User: What surface does this antibody Fv cover on its target, a DUF924-domain-containing protein from Penicillium subrubescens?

Target: MAPKTYKDVLDFWFGAKSSRDYLRPKPFWYGSPADDKYVRKHLSECYEAARDGTLDHWRVRGKGEGALTLILLLDQVPRNIFRDTPEAYATDSKAVSVSRYAIERDSL

Starting design: VH: QVQLQQSGPEDVKPGASVKISCKASGYSLTGTIVFWNWVKQSPGKGLEWLAHIFDDGSAYYNPSLKSRATLTVDKSSSTVYLELRSLTSEDSSVYYCARVEYDIDDIPKVYWGQGTTVTVSS VL: DIVMTQTPSSLPVSLGDQASISCRSSQSLVDDDGDNWLEWYLQKPGQSPKLLIYKASDRYSGVPDRFSGSGSGTDFTLKISRVEAEDLGIYYCFQNYEAPFTFGAGTKLELK

Predicted starting complex, target first:
Amino acid sequence: MAPKTYKDVLDFWFGAKSSRDYLRPKPFWYGSPADDKYVRKHLSECYEAARDGTLDHWRVRGKGEGALTLILLLDQVPRNIFRDTPEAYATDSKAVSVSRYAIERDSL
Amino acid sequence: QVQLQQSGPEDVKPGASVKISCKASGYSLTGTIVFWNWVKQSPGKGLEWLAHIFDDGSAYYNPSLKSRATLTVDKSSSTVYLELRSLTSEDSSVYYCARVEYDIDDIPKVYWGQGTTVTVSS
Amino acid sequence: DIVMTQTPSSLPVSLGDQASISCRSSQSLVDDDGDNWLEWYLQKPGQSPKLLIYKASDRYSGVPDRFSGSGSGTDFTLKISRVEAEDLGIYYCFQNYEAPFTFGAGTKLELK
Repeated sequence: MAPKTYKDVLDFWFGAKSSRDYLRPKPFWYGSPADDKYVRKHLSECYEAARDGTLDHWRVRGKGEGALTLILLLDQVPRNIFRDTPEAYATDSKAVSVSRYAIERDSL
Repeated sequence: QVQLQQSGPEDVKPGASVKISCKASGYSLTGTIVFWNWVKQSPGKGLEWLAHIFDDGSAYYNPSLKSRATLTVDKSSSTVYLELRSLTSEDSSVYYCARVEYDIDDIPKVYWGQGTTVTVSS
Repeated sequence: DIVMTQTPSSLPVSLGDQASISCRSSQSLVDDDGDNWLEWYLQKPGQSPKLLIYKASDRYSGVPDRFSGSGSGTDFTLKISRVEAEDLGIYYCFQNYEAPFTFGAGTKLELK
């Protein structure tokens, strides 16, 4: 089932916390064409929502997990979906902005 | 605490544009997550959420606006602007801004502007 | 869009009565952490809306304890244990779970 919540996206990317694959590197992080197709199939809708602002409220959800997920969707995921194209970097500035909010909040 | 002051009432013709300002003043804690909501209330009707914007300019608009709105933020002056274009009589309403701050304990602080009346008449 | 249905549309009361207002959402408002992203607002004539309850049941700062929110998922209730004159006005529920955010149509709390 395609991820719908920020925890679903994190489970997809890092593995469920209950699995033995949790936090282990996943093959699709390294960018083969089949792996990029796999990421595109499962995360394109979430990426588009993050790009378009419908998920901006995740910045304040889940005690940082929502913000982490936005950063993943805006920074890492487009590098898989749009590999070797300018579109892979189209949302980098938004990802930096989300990262800055997260860092400023933690420093307090 | 934080106080919000909106720009004054607008009386305009159909087809015109308006730009409403909402300025925050007073003490606010640094390091909080801050964003702004805009809310519309037509005469004798309920509330409609229009859009929000974060201090970095990231905005999302209710599709009901049909791309007729633009939000901007001037972080240095703590001022948000709502521009509405191609106005019709259906846009005659009171427009509210609200500023939301979340502290490190995820407790919200919500501040409302006094509202700006926009009247569109021929 | 998540539809928020409030009942009743008008609630006549006497001062001192208990009042109860219902709000139902077309989709669950509970997140993975168990938080319900449902708020209650009061708007008095000529005034801006004021937040009363956030996360379905948490009272906003300065709100009297005669106001209480309850419910989870899709069914939510605001109760006022003893209505005072300052409580009269229009109550709105509001979901901030999923954009576009949406209000209920309102419940007018008014004297009989």

Advisor: It covers several helices and adjoining loops, rich in charged side chains, including the target stretch from H57 to R61 and the helix bearing R105. Numbering is sequential along each chain. All structures and changes in binding described here are computed rather than measured.

User: What happens with VH D56V plus VH Y102N?

Advisor: VH D56 forms a salt bridge with target R59 and a hydrogen bond with S97, while VH Y102 rests against target V60. The pair is computed to be unfavorable. No reliable pose emerges, and either replacement could be responsible.

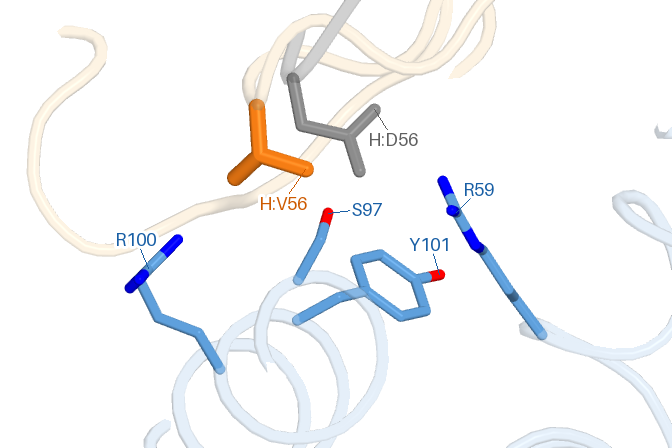
VH D56V, with the old side chain gray, the new one orange, and target R59, S97, R100 and Y101 blue. These views use one predicted model apiece and draw its polar contacts as dashes; the discussion ignores those that don't recur across predictions.

User: And VH G31K?

Advisor: The glycine grazes target E104, R105 and L108. The modelled interface holds steady. Lysine lies against L108, apparently adding little.

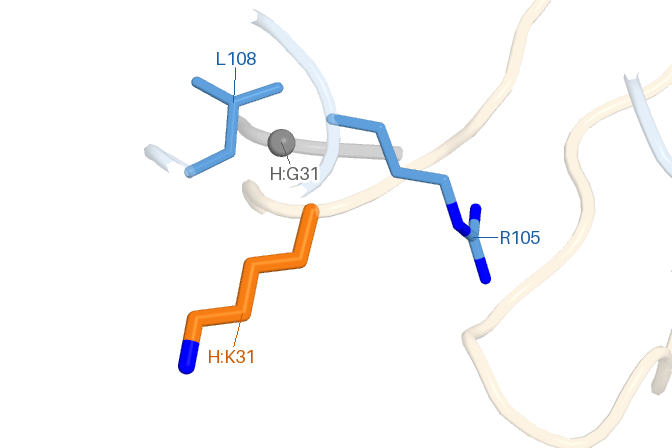
VH G31K near target R105 and L108, with the old binder overlaid on the new pose.

User: What about VH D55Q?

Advisor: This aspartate only brushes target Y101. The replacement is computed to be neutral. A hydrogen bond to Y101 appears, but it uses the binder's backbone, so glutamine's side chain may contribute little.

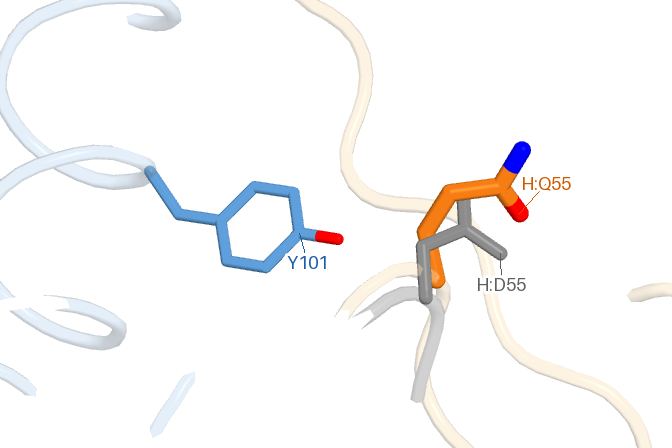
VH D55Q beside target Y101.

User: How does VL D32E with VL N96Q fare?

Advisor: VL D32 hydrogen-bonds to target T5 and lies against T5 and K7; the VL N96 backbone bonds to target R61. This candidate is about level with the current lead. Those contacts persist, probably because both replacements preserve the chemistry.

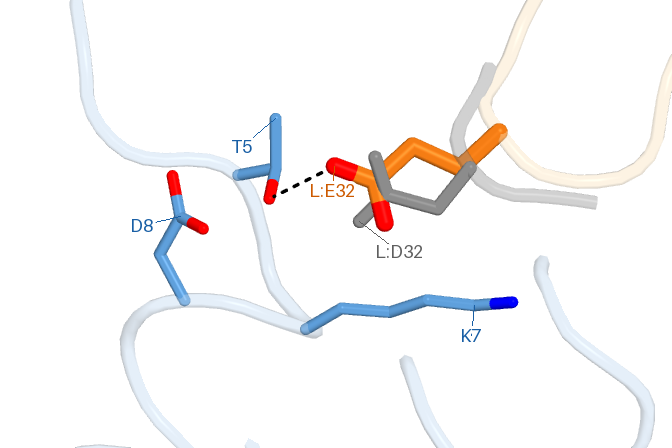
VL D32E with target T5, K7 and D8.

User: And VH H52L?

Advisor: The histidine makes only marginal contact with target D56. The modelled interface deteriorates. There is no trustworthy pose, and so slight a contact does not explain the loss.

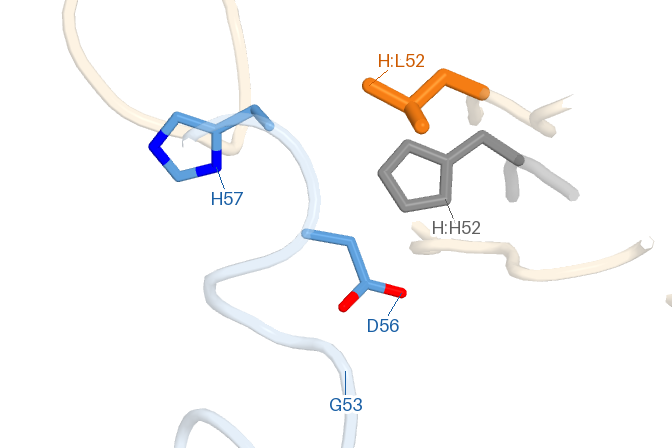
VH H52L near target G53, D56 and H57.

User: What do VH S58R and VL D31I do together?

Advisor: The serine hydrogen-bonds to target R59, and the aspartate skims target Y6. Predicted binding is essentially unchanged. Arginine meets target R59 and K94, and isoleucine meets target T5, Y6 and K7. The added packing may be offset by repulsion from R59 and lost hydrogen bonds to T5 and Y6.

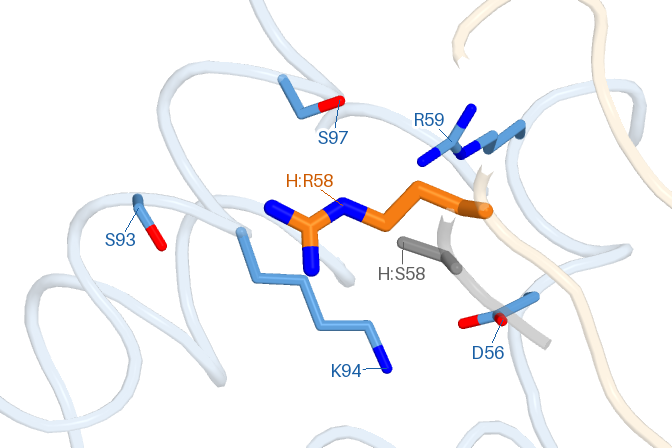
VH S58R among target D56, R59, K94 and S97.

User: How about VH D55F with VH D56I?

Advisor: VH D55 lightly touches target Y101, while VH D56 engages target R59 and S97. This candidate is computed to be unfavorable and cannot be placed with confidence. Both candidates that remove VH D56 suffer, suggesting its salt bridge matters, though neither isolates it.

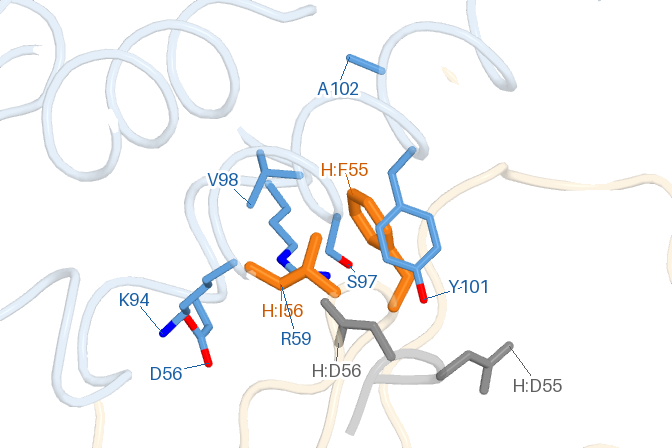
VH D55F and D56I overlaid on the earlier pose, near target R59, S97 and Y101.

User: What does VL D33H do?

Advisor: The aspartate hydrogen-bonds to target Y6 and forms a salt bridge with K7, while sitting near target E65. The modelled interface improves greatly, and this candidate succeeds the starting design as the current lead. Histidine settles against target Y6 and G62, while VH D106 and VL D32 gain hydrogen bonds to the backbones of target K63 and K7, respectively. Removing a negative charge beside E65 plausibly helps outweigh the lost salt bridge.

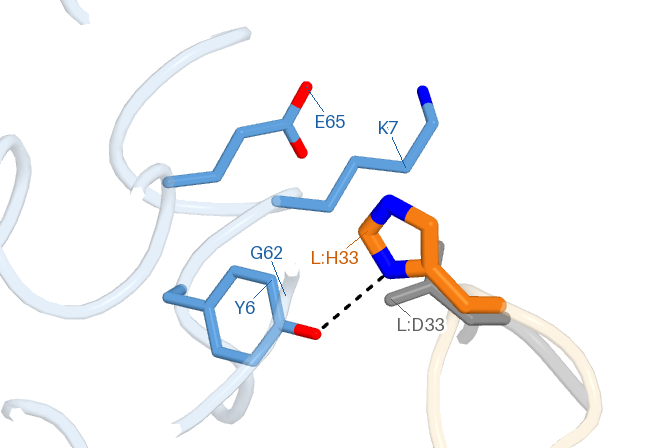
VL D33H with target Y6, K7, G62 and E65.

User: And adding VH I33Y and VL D32Y to that?

Advisor: The isoleucine contacts target V60, Y101 and R105; the aspartate hydrogen-bonds to target T5 and the K7 backbone. Here the modelled interface deteriorates. VH Y33 additionally reaches target R59 and A102, while VL Y32 lies against target Y6 and K7 without the old hydrogen bonds. Those lost bonds, or crowding by either ring, may be the cause.

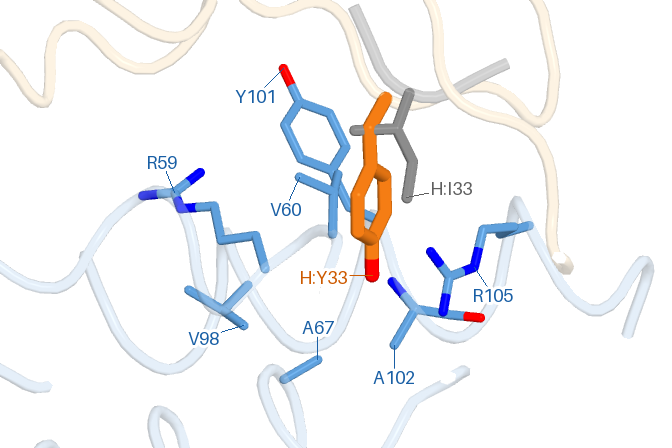
VH I33Y among target R59, V60, Y101, A102 and R105.

User: What about VH T30A?

Advisor: The threonine scarcely reaches target L108. The computed effect is neutral. Alanine's contact is just as faint, suggesting a peripheral position.

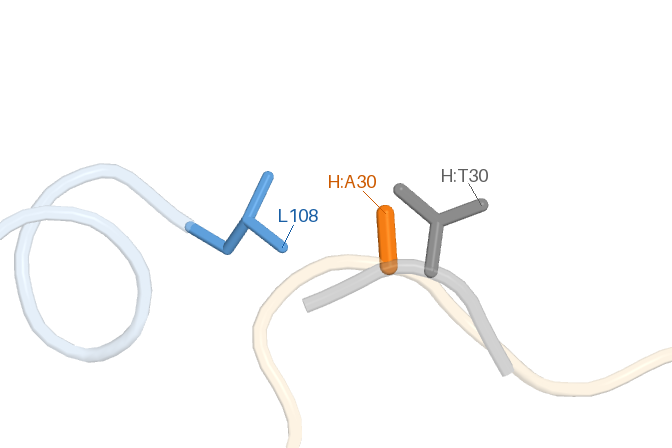
VH T30A beside target L108.

User: How does VL H33S with VL A99P compare?

Advisor: The histidine rests on target Y6 and G62, the alanine on target T54. The combination is computed to be favorable and becomes the current lead. Serine hardly contacts the target, proline sits against target H57, and VH S58 switches its hydrogen bonding from target R59 to target D56 and K94. Neither replacement can be credited alone, but VL position 33 seems not to require a ring.

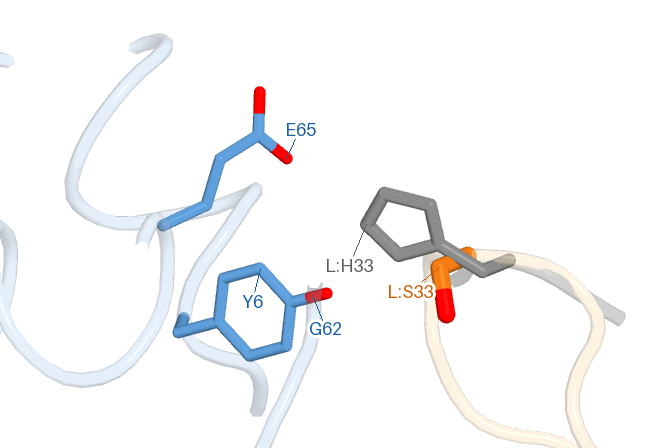
VL H33S near target Y6, G62 and E65.

User: And VH F54A?

Advisor: The phenylalanine leans on target D56 and R59. The modelled interface improves, so this replacement joins the current lead. Alanine only grazes R59, but VH F35 now lies against target D56, R59 and V60. Removing one ring probably lets the other approach.

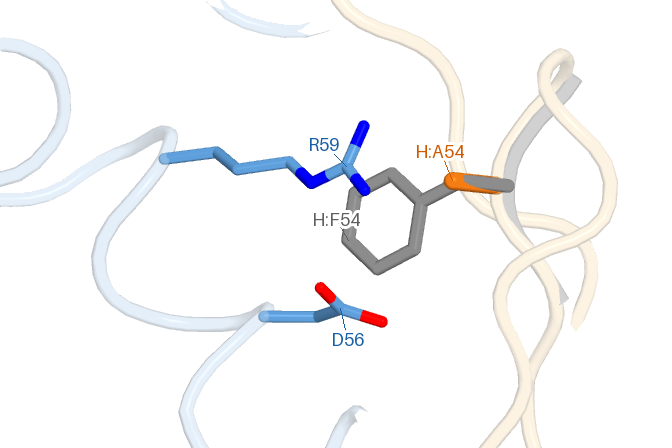
VH F54A beside target D56 and R59.

User: What happens with VH A59H?

Advisor: The alanine skims target D52, G53 and D56. The candidate roughly matches the current lead and is not kept. Histidine makes the same glancing contacts, so its extra bulk apparently goes unused.

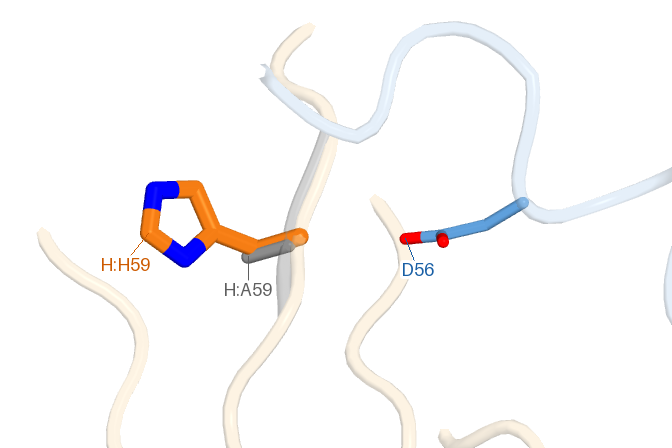
VH A59H near target D56.

User: And VH F35H with VL S33D?

Advisor: The phenylalanine covers target D56, R59 and V60, while the serine brushes target Y6 and G62. The modelled interface deteriorates sharply, leaving no dependable pose. A smaller, polar ring may pack less well, and aspartate may restore repulsion from target E65, but their effects cannot be separated.

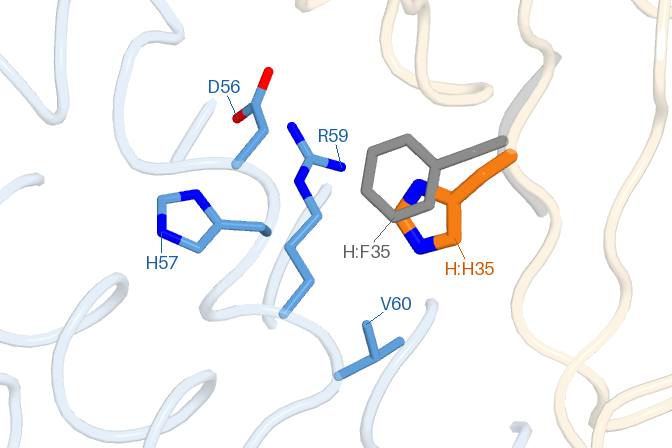
VH F35H overlaid on the earlier pose, with target D56, H57, R59 and V60.

User: Which candidate ranks highest overall?

Advisor: The one carrying VH F54A, VL D33S and VL A99P. Its predicted binding is far better than the starting design's, and its interface is modelled with confidence.

Sequence: VH: QVQLQQSGPEDVKPGASVKISCKASGYSLTGTIVFWNWVKQSPGKGLEWLAHIADDGSAYYNPSLKSRATLTVDKSSSTVYLELRSLTSEDSSVYYCARVEYDIDDIPKVYWGQGTTVTVSS VL: DIVMTQTPSSLPVSLGDQASISCRSSQSLVDDSGDNWLEWYLQKPGQSPKLLIYKASDRYSGVPDRFSGSGSGTDFTLKISRVEAEDLGIYYCFQNYEPPFTFGAGTKLELK

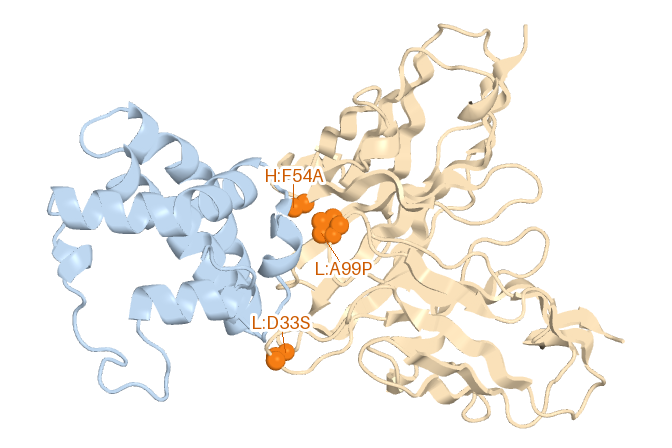
The whole complex, with the target pale blue, the binder pale orange and the side chains that differ from the start as orange spheres.

User: What does this target want from a binder?

Advisor: The predictions favor acidic side chains facing the target's basic ones: VH D56 with R59, VH D105 with K63, and VH D106 with R105. They favor hydrophobic and aromatic packing around target V60 from VH I33, F35 and Y102, with VL W37 against target R61 and VL P99 against target H57. Short polar residues supply hydrogen bonds, VL D32 to target T5 and K7, and VH S58 to target D56 and K94.

They also favor a small side chain at VH position 54, an uncharged one at VL position 33, and histidine over leucine at VH position 52. They argue against negative charge near target E65 and, less certainly because those replacements come in pairs, against a hydrophobic residue at VH position 56, histidine at VH position 35, or tyrosines at VH position 33 and VL position 32.